The target was the antibiotic biosynthesis monooxygenase from Sulfolobaceae.

Target sequence: MVSAIITYKVKSEKIKDFEEKAMAMIGLLRKNAKGLNDIKLYRNVEDFTEYIIYMEWENITELMEFPFYSYFKDIMEYGSKNVLIEKPKLRILG

Starting nanobody, numbered sequentially along the chain: QVQLVESGGGSVQAGGSLRLSCAASGVKDPIAMMGWFRQAPGKQREFVAAINDEFGLIYYADSVKGRFTITRDNAKNTMYLQMDSLKPEDTAVYYCNARVSSKGRPSEKYWGQGTQVTVSS

Computed backbone of the complex, before any changes:
Amino acid sequence: MVSAIITYKVKSEKIKDFEEKAMAMIGLLRKNAKGLNDIKLYRNVEDFTEYIIYMEWENITELMEFPFYSYFKDIMEYGSKNVLIEKPKLRILG
Amino acid sequence: QVQLVESGGGSVQAGGSLRLSCAASGVKDPIAMMGWFRQAPGKQREFVAAINDEFGLIYYADSVKGRFTITRDNAKNTMYLQMDSLKPEDTAVYYCNARVSSKGRPSEKYWGQGTQVTVSS
Repeated sequence: MVSAIITYKVKSEKIKDFEEKAMAMIGLLRKNAKGLNDIKLYRNVEDFTEYIIYMEWENITELMEFPFYSYFKDIMEYGSKNVLIEKPKLRILG
Repeated sequence: QVQLVESGGGSVQAGGSLRLSCAASGVKDPIAMMGWFRQAPGKQREFVAAINDEFGLIYYADSVKGRFTITRDNAKNTMYLQMDSLKPEDTAVYYCNARVSSKGRPSEKYWGQGTQVTVSS
């Protein structure tokens, strides 16, 4: 069992677009990702442009593979160009 | 056509060191992730270490933390695994792995043929 977070910084005028894309990505990951045990989206109540996706994975190898799914790559390419202030950061919690 | 070639394996006494190399050739697109896995006789292949450039992440299995160091020379498309303080339980065939990512296409995963590491008591 490995936990990880992805931190996002979102353009203030793109918050709604981000949430729609993030929930679509989460839906696709829940349906298709091998070894994904839990995934949740959180927003920082003190800074509404900051979001975290929390994930639990069966093992580290499955966590290392999910960024290469074609639907994840497509959403991330759109997001980094149109929605995000900076590249998302992933941190493994253990 | 991407090919991965491991080198640097061999035999060493417990407490010794080895440095493995994984050279990638035939690479047209950036290598997005490289890693090491190992398989001991009668065991399943297990994760050792990886560099994931998509998130700027380096990760080690708990069993090798503090003893092994993974590095990468992007100019040469070569990854290294420095293995220090080797133990008999590190005995295995070590495989390198790479994922090559192309714009507009699914990424592809490649494996080397393996290099033997043997650590004697």

All structures and binding outcomes described here came from computational prediction, and none was measured.

The first variant changed the nanobody's methionine 33 to arginine and serine 101 to aspartate, and predicted affinity fell. Met33, in CDR1, had rested against the target's Met64 and Phe68, while Ser101, in CDR3, had hydrogen bonded to target Lys73. The variant could not be placed reliably on the target. A charge beside that nonpolar patch may have been costly, although the effects of the two changes could not be separated.

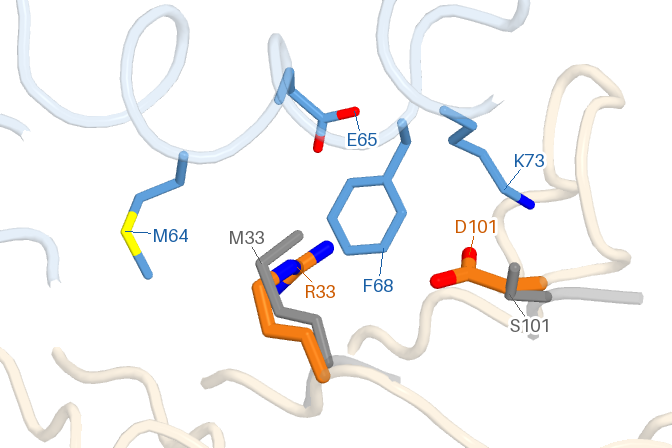
Methionine 33 to arginine and serine 101 to aspartate, overlaid on the baseline pose, with old side chains gray, new ones orange, and target Met64, Glu65, Phe68 and Lys73 blue. Dashes in these pictures mark polar contacts in a single prediction; the text counts only contacts that most of the models share.

Changing aspartate 53 to glycine, arginine 99 to glycine and serine 102 to arginine in the starting design gave a poorer predicted binder. The nanobody's Asp53 and Ser102 had only grazed the target, whereas its Arg99 had formed a salt bridge with target Glu65 and lain against Phe68. No dependable complex emerged, plausibly because glycine at 99 had no side chain to replace those interactions.

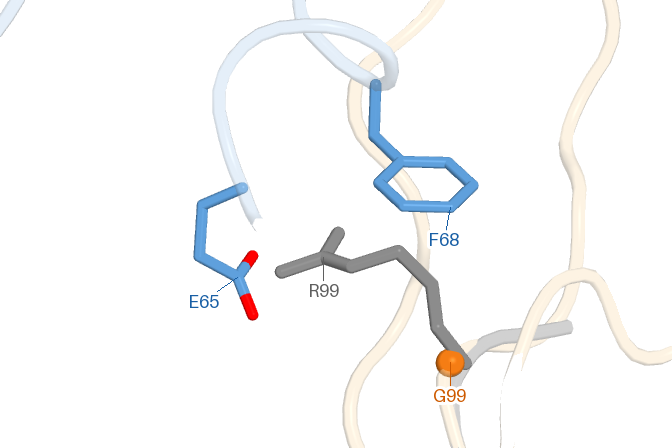
Arginine 99 to glycine, overlaid on the baseline pose beside target Glu65 and Phe68.

Aspartate 53 to asparagine with tyrosine 59 to tryptophan, both in CDR2, was predicted to be deleterious. Tyr59 had sat against the target's Ile60 and Ile92. The larger indole ring may have fitted poorly against these branched side chains, but the modelled complex was too uncertain to show this.

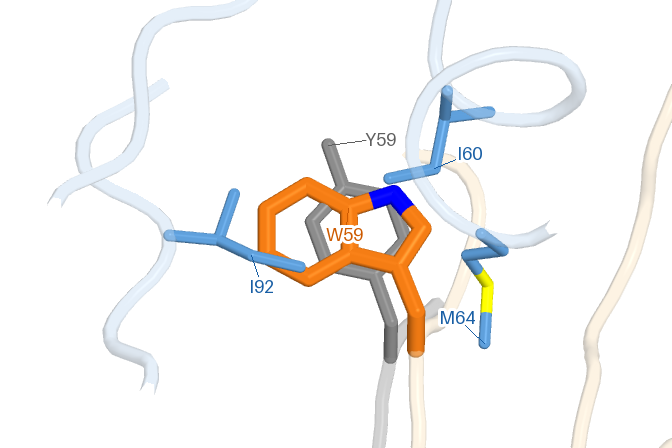
Tyrosine 59 to tryptophan, with target Ile60, Met64 and Ile92.

The next variant combined tyrosine 59 to aspartate with serine 107 to valine and was expected to reduce affinity. Aspartate put a short, charged group where a ring had covered the target's isoleucines, a likely chemical mismatch. Ser107, in CDR3, had touched target Phe68, and without a reliable binding geometry the effect of valine there remained unknown.

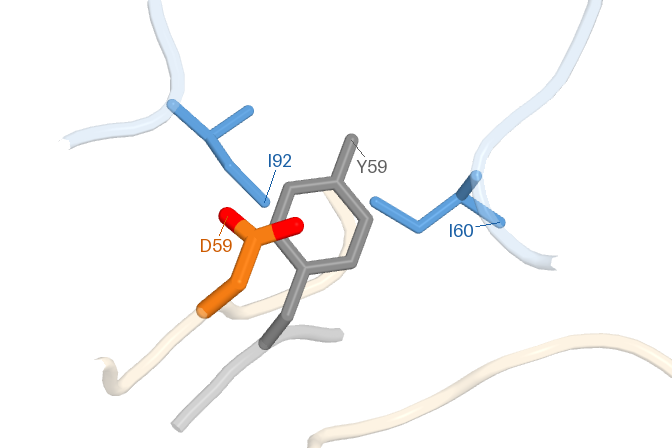
Tyrosine 59 to aspartate, with target Ile60 and Ile92.

When glutamate 54 was changed to aspartate, tyrosine 59 to phenylalanine and serine 102 to leucine, predicted affinity fell. The first change shortened a CDR2 side chain that had reached target Pro67, and the second removed only a hydroxyl. The variant had no well-defined placement, and the old contacts offered no clear explanation.

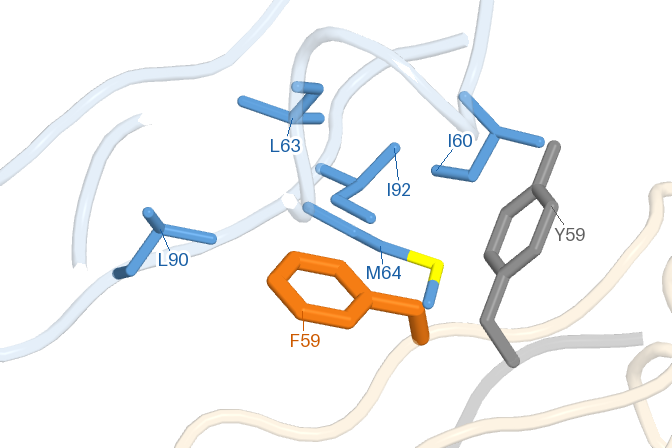
Tyrosine 59 to phenylalanine, with target Ile60, Met64, Leu90 and Ile92.

Together, aspartate 53 to asparagine, leucine 57 to tyrosine and tyrosine 59 to lysine were predicted to be harmful. The nanobody's Leu57 and Tyr59 had jointly covered a hydrophobic surface made of target Ile60, Met64, Leu90 and Ile92. Extra bulk at 57 and a charge at 59 may both have suited it poorly, although the new contacts could not be established.

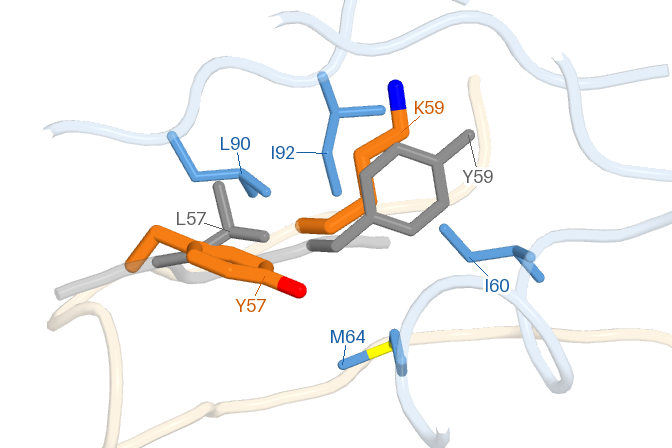
Leucine 57 to tyrosine and tyrosine 59 to lysine, with target Ile60, Met64, Leu90 and Ile92.

With asparagine 52 changed to methionine, glutamate 54 to glutamine and glycine 56 to aspartate, all in CDR2, predicted affinity rose. Met52 kept the contact with target Met64 and extended to Pro67, nonpolar neighbours well suited to its flexible thioether. Gln54 only brushed the target, whereas Asp56 formed a salt bridge with target Lys87 from a previously unengaged position. The nanobody's Asp53 also gained a backbone hydrogen bond to that lysine, although its framework Phe37 and Phe47 lost contact with target Thr61. Better packing and charge pairing probably both contributed, and all three changes entered the new baseline.

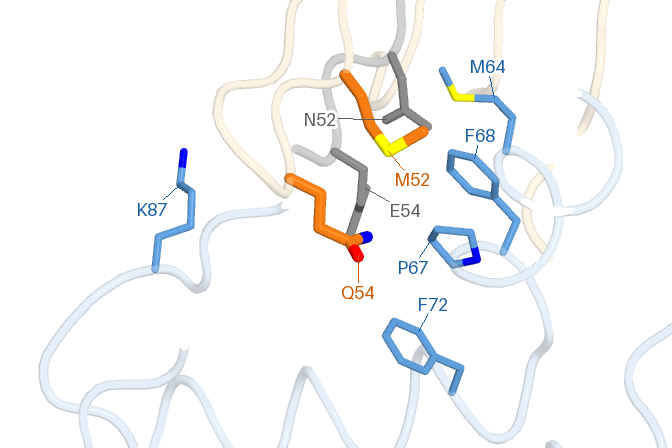
Asparagine 52 to methionine and glutamate 54 to glutamine, with target Met64, Pro67, Phe72 and Lys87.

Changing phenylalanine 55 to tyrosine and leucine 57 to glycine gave a better predicted binder. The ring at 55 stayed against target Ile6, Pro88 and Leu90, but left Pro67 and Phe72 and reached Lys89. Gly57 gave up the leucine's contact with target Leu90. The nanobody also shifted: its CDR1 lost contact with target Phe68, framework Phe37 met target Met64 and Glu65, and framework Arg45 formed a salt bridge with that glutamate. Removing the leucine may have allowed this rearrangement, though neither change was tested alone. Both were carried forward.

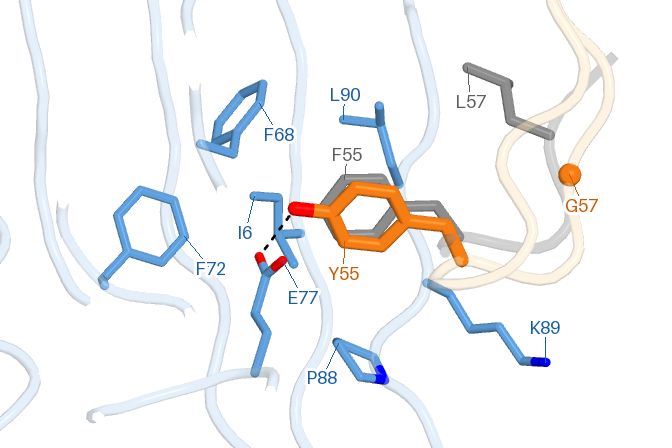
Phenylalanine 55 to tyrosine and leucine 57 to glycine, with target Ile6, Pro88, Lys89 and Leu90.

In CDR3, serine 102 to tyrosine with glycine 104 to glutamine was expected to reduce affinity. Position 102 kept its backbone hydrogen bond to target Lys73, and position 104 still made no lasting contact, so the larger side chains found no new partners. Elsewhere, the nanobody's Met33 and Arg99 gained contact with target Phe68 while its Phe37 lost target Met64. These exchanges did not clearly account for the result.

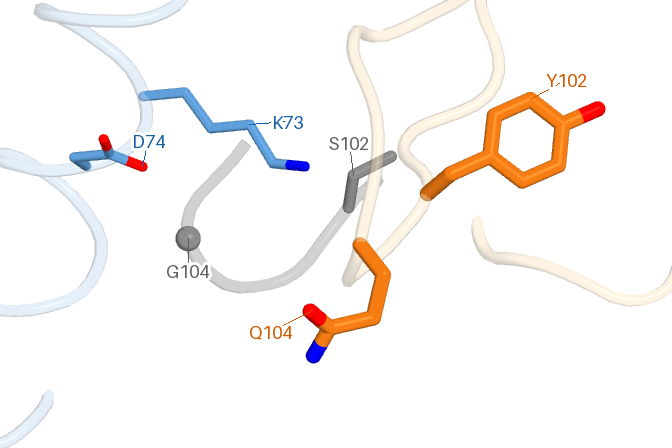
Serine 102 to tyrosine and glycine 104 to glutamine, with target Lys73 and Asp74.

Arginine 99 to histidine, paired with serine 107 to proline, produced a far poorer predicted binder. In the baseline, Arg99 had hydrogen bonded to the backbone of target Met64, Glu65 and Phe66, and Ser107 had touched target Tyr69. Histidine lacks the reach of arginine, while proline restricts the backbone and removes its amide hydrogen. Either could have disturbed CDR3, and no trustworthy complex was available to distinguish them.

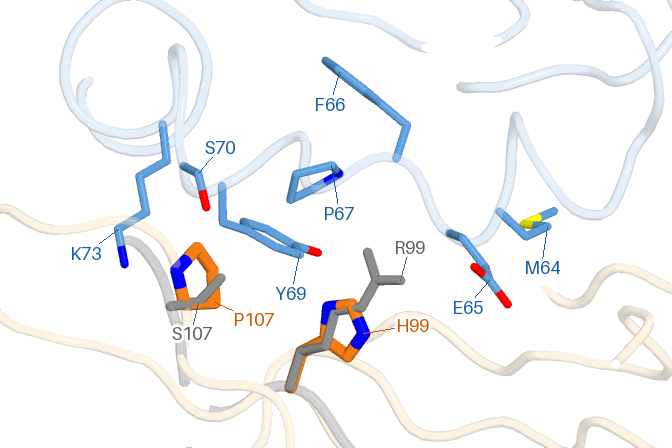
Arginine 99 to histidine and serine 107 to proline, overlaid on the baseline pose near target Met64, Glu65, Phe66 and Tyr69.

After methionine 33 was changed to isoleucine and serine 107 to phenylalanine, predicted affinity fell sharply. The nanobody's Met33 had by then only skimmed target Met64, so little direct contact was at stake there. The variant's placement was unresolved, but a large ring at 107 may have crowded target Tyr69, or the branched isoleucine may have upset the nanobody's own packing.

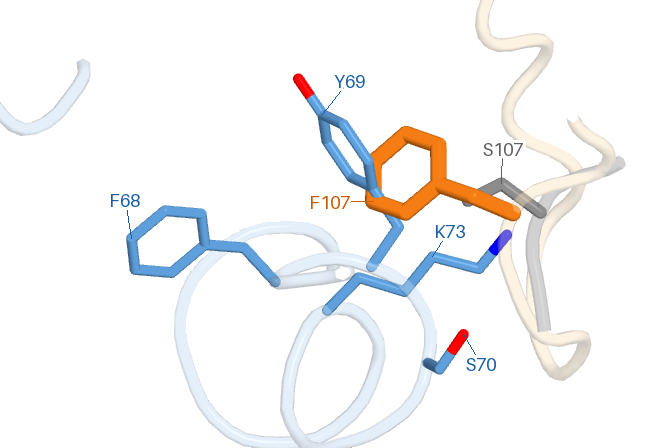
Serine 107 to phenylalanine, overlaid on the baseline pose near target Phe68, Tyr69, Ser70 and Lys73.

The combination of alanine 32 to glutamine and aspartate 53 to asparagine was predicted to be deleterious. Asn53 preserved the backbone hydrogen bond to target Lys87, while position 32, in CDR1, moved from target Tyr69 to Phe68. The nanobody's Met33 and Met52 also gained contact with Phe68, but its Phe37 lost target Met64 and Glu65. The added loop contacts may not have made up for the lost framework packing.

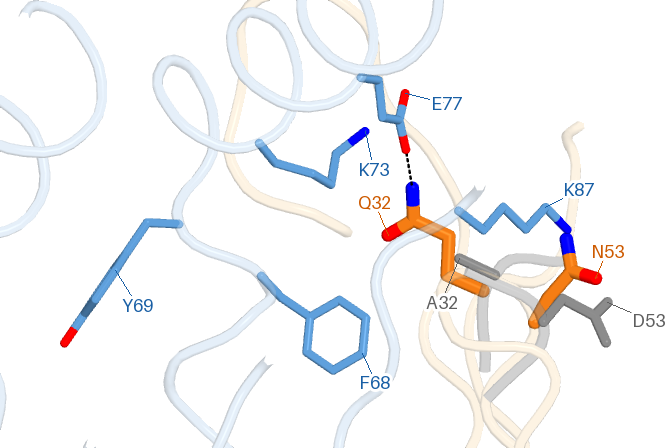
Alanine 32 to glutamine and aspartate 53 to asparagine, with target Phe68, Tyr69 and Lys87.

A variant carrying tyrosine 59 to leucine and proline 106 to serine was a poorer predicted binder. Leu59 touched target Ile60, Met64 and Ile92, but lost both the packing against target Leu90 and the hydrogen bond that Tyr59 had made to its backbone. The nanobody's Pro106 had been marginal to the interface, and serine made no stable contact. The binder shifted, separating its Phe37 and Arg45 from target Glu65. Hydrophobicity alone therefore seemed insufficient at 59, although a looser CDR3 could also have contributed.

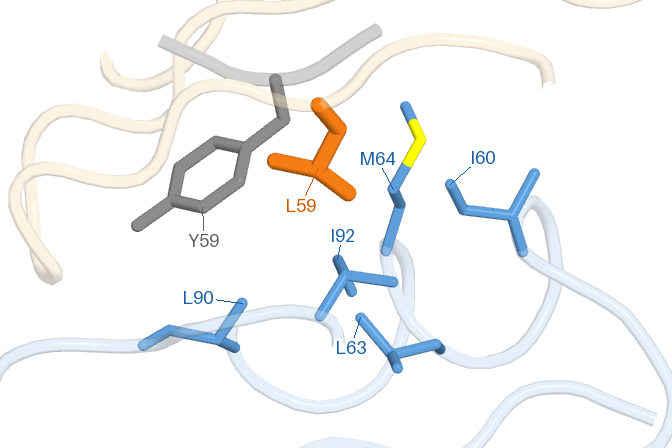
Tyrosine 59 to leucine, with target Ile60, Met64, Leu90 and Ile92.

Alanine 32 to phenylalanine together with arginine 99 to histidine was expected to enhance affinity. Phe32 remained against target Tyr69, offering it a broad aromatic surface in place of a methyl group. His99 still touched target Glu65 but lacked the arginine's hydrogen bonds to the target backbone, while the nanobody's Met52 gained target Phe68 and Leu90. Improved packing plausibly outweighed the lost bonds. The earlier decline with His99 may thus have reflected the accompanying proline or the absence of Phe32. This variant became the baseline.

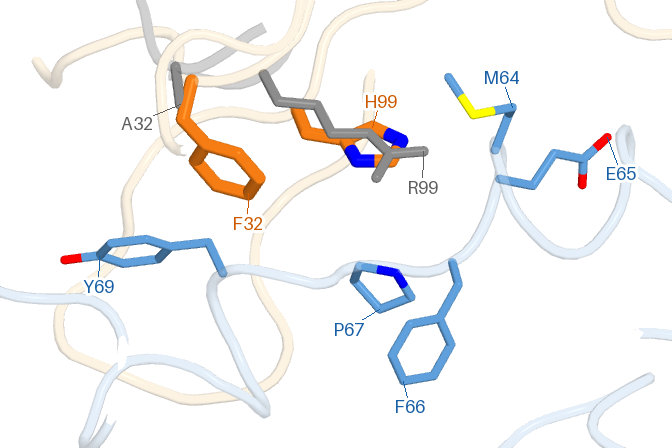
Alanine 32 to phenylalanine and arginine 99 to histidine, with target Met64, Glu65, Phe66 and Tyr69.

Changing tyrosine 55 to aspartate, histidine 99 to tryptophan and serine 101 to phenylalanine was predicted to be very harmful. The nanobody's Tyr55 had nestled among target Ile6, Phe68, Met76, Pro88, Lys89 and Leu90, a largely nonpolar site that a small carboxylate would fill poorly. No credible complex was obtained, and the added CDR3 bulk near target Glu65 and Tyr69 may have shared the responsibility.

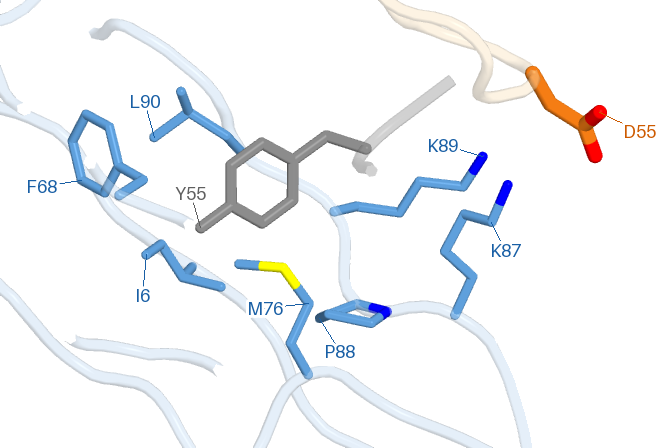
Tyrosine 55 to aspartate, overlaid on the baseline pose among target Ile6, Phe68, Met76, Pro88 and Leu90.

With tyrosine 59 changed to valine and serine 102 to threonine, predicted affinity fell steeply. Thr102, like the serine, only grazed target Tyr69. Val59 retained target Met64 and Ile92 but neither reached Leu90 nor bonded to its backbone, echoing the leucine variant. That loss was the likelier cause, although the nanobody's Met52 also parted from target Phe68 as its Phe32 gained target Phe68 and Met76.

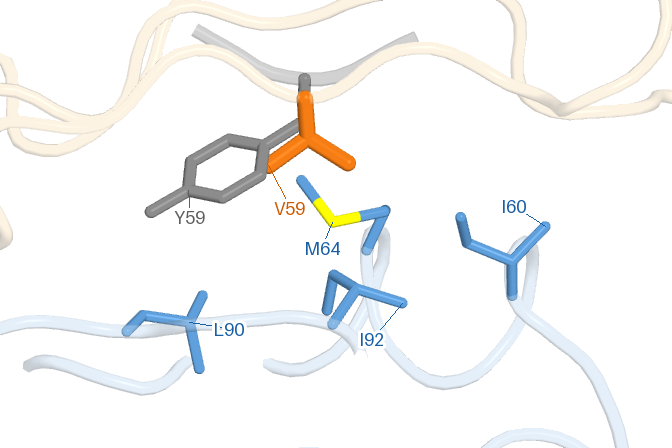
Tyrosine 59 to valine, with target Ile60, Met64, Leu90 and Ile92.

Aspartate 56 to tryptophan with serine 102 to valine was expected to reduce affinity greatly. The nanobody's Asp56 had formed salt bridges with target Lys87 and Lys89, which a bulky, neutral indole could not reproduce. The variant's binding mode was uncertain, but because Ser102 had contributed so little contact, the change at 56 was the more plausible explanation.

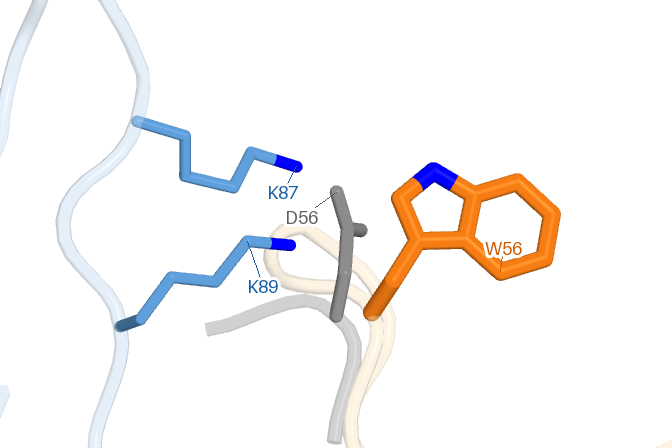
Aspartate 56 to tryptophan, overlaid on the baseline pose beside target Lys87 and Lys89.

Phenylalanine 32 to leucine with tyrosine 55 to phenylalanine was predicted to be roughly neutral. Leu32 still lay against target Tyr69, and Phe55 kept all the tyrosine's neighbours. This suggested that the ring mattered more than the hydroxyl at 55, and that an aliphatic side chain could serve at 32. The baseline was left unchanged.

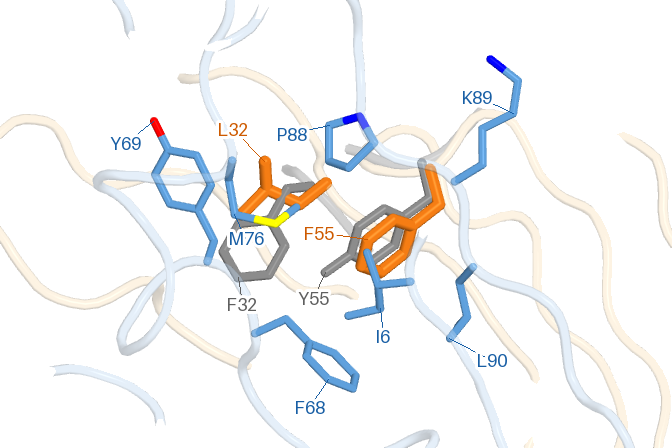
Phenylalanine 32 to leucine and tyrosine 55 to phenylalanine, with target Ile6, Phe68, Tyr69, Met76 and Leu90.

Pairing phenylalanine 32 to leucine with tyrosine 59 to leucine gave a much poorer predicted binder, which could not be positioned with confidence. Since Leu32 had been tolerated in the preceding variant, the probable cause was the removal of Tyr59, with its packing and hydrogen bond at target Leu90.

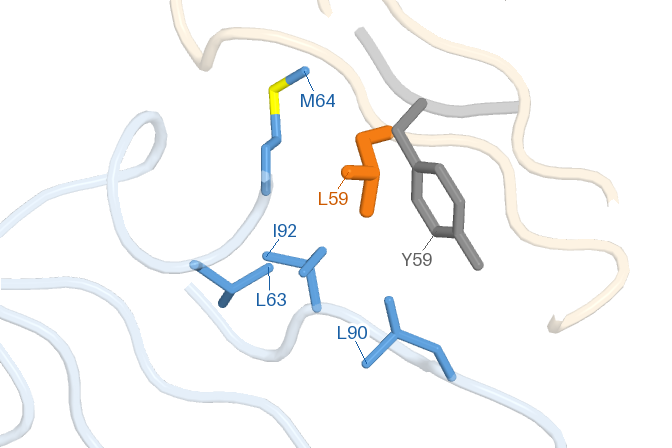
Tyrosine 59 to leucine, with target Leu63, Met64, Leu90 and Ile92.

The best design overall was a far better predicted binder than the starting nanobody and had a confidently modelled interface. It differed from the start in carrying Phe32, Met52, Gln54, Tyr55, Asp56, Gly57 and His99.

Final sequence: QVQLVESGGGSVQAGGSLRLSCAASGVKDPIFMMGWFRQAPGKQREFVAAIMDQYDGIYYADSVKGRFTITRDNAKNTMYLQMDSLKPEDTAVYYCNAHVSSKGRPSEKYWGQGTQVTVSS

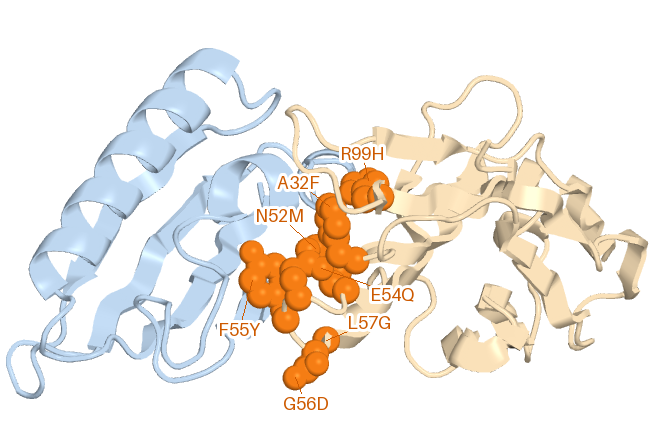
The final complex, with the target pale blue, the nanobody pale orange and the side chains that differ from the start as orange spheres.

Taken together, the predictions favored an interface centred on CDR2, although changes were always made in groups and individual preferences remained inferences. Binder position 55 appeared to need an aromatic ring for the site around target Ile6, Phe68, Met76 and Leu90. Methionine at 52 suited target Met64, Phe68 and Leu90, and aspartate at 56 complemented target Lys87 and Lys89. Tyrosine at 59 combined packing against target Met64, Leu90 and Ile92 with a hydrogen bond to the Leu90 backbone, and every variant that replaced it was a poorer predicted binder.

Around this core, the predictions favored a sizeable hydrophobic residue at 32 against target Tyr69. Glycine at 57 accompanied an orientation in which framework Phe37 and Phe47 covered the target helix spanning Ile60 to Glu65, with framework Arg45 salt-bridged to Glu65 and the binder's His99 resting against the same glutamate. The predictions disfavored variants that put charge on the nonpolar patches, replaced the acid at 56 with a large neutral ring, or exchanged the small serine at 107 for valine, proline or phenylalanine. No variant that enlarged the peripheral side chain at 102 raised predicted affinity.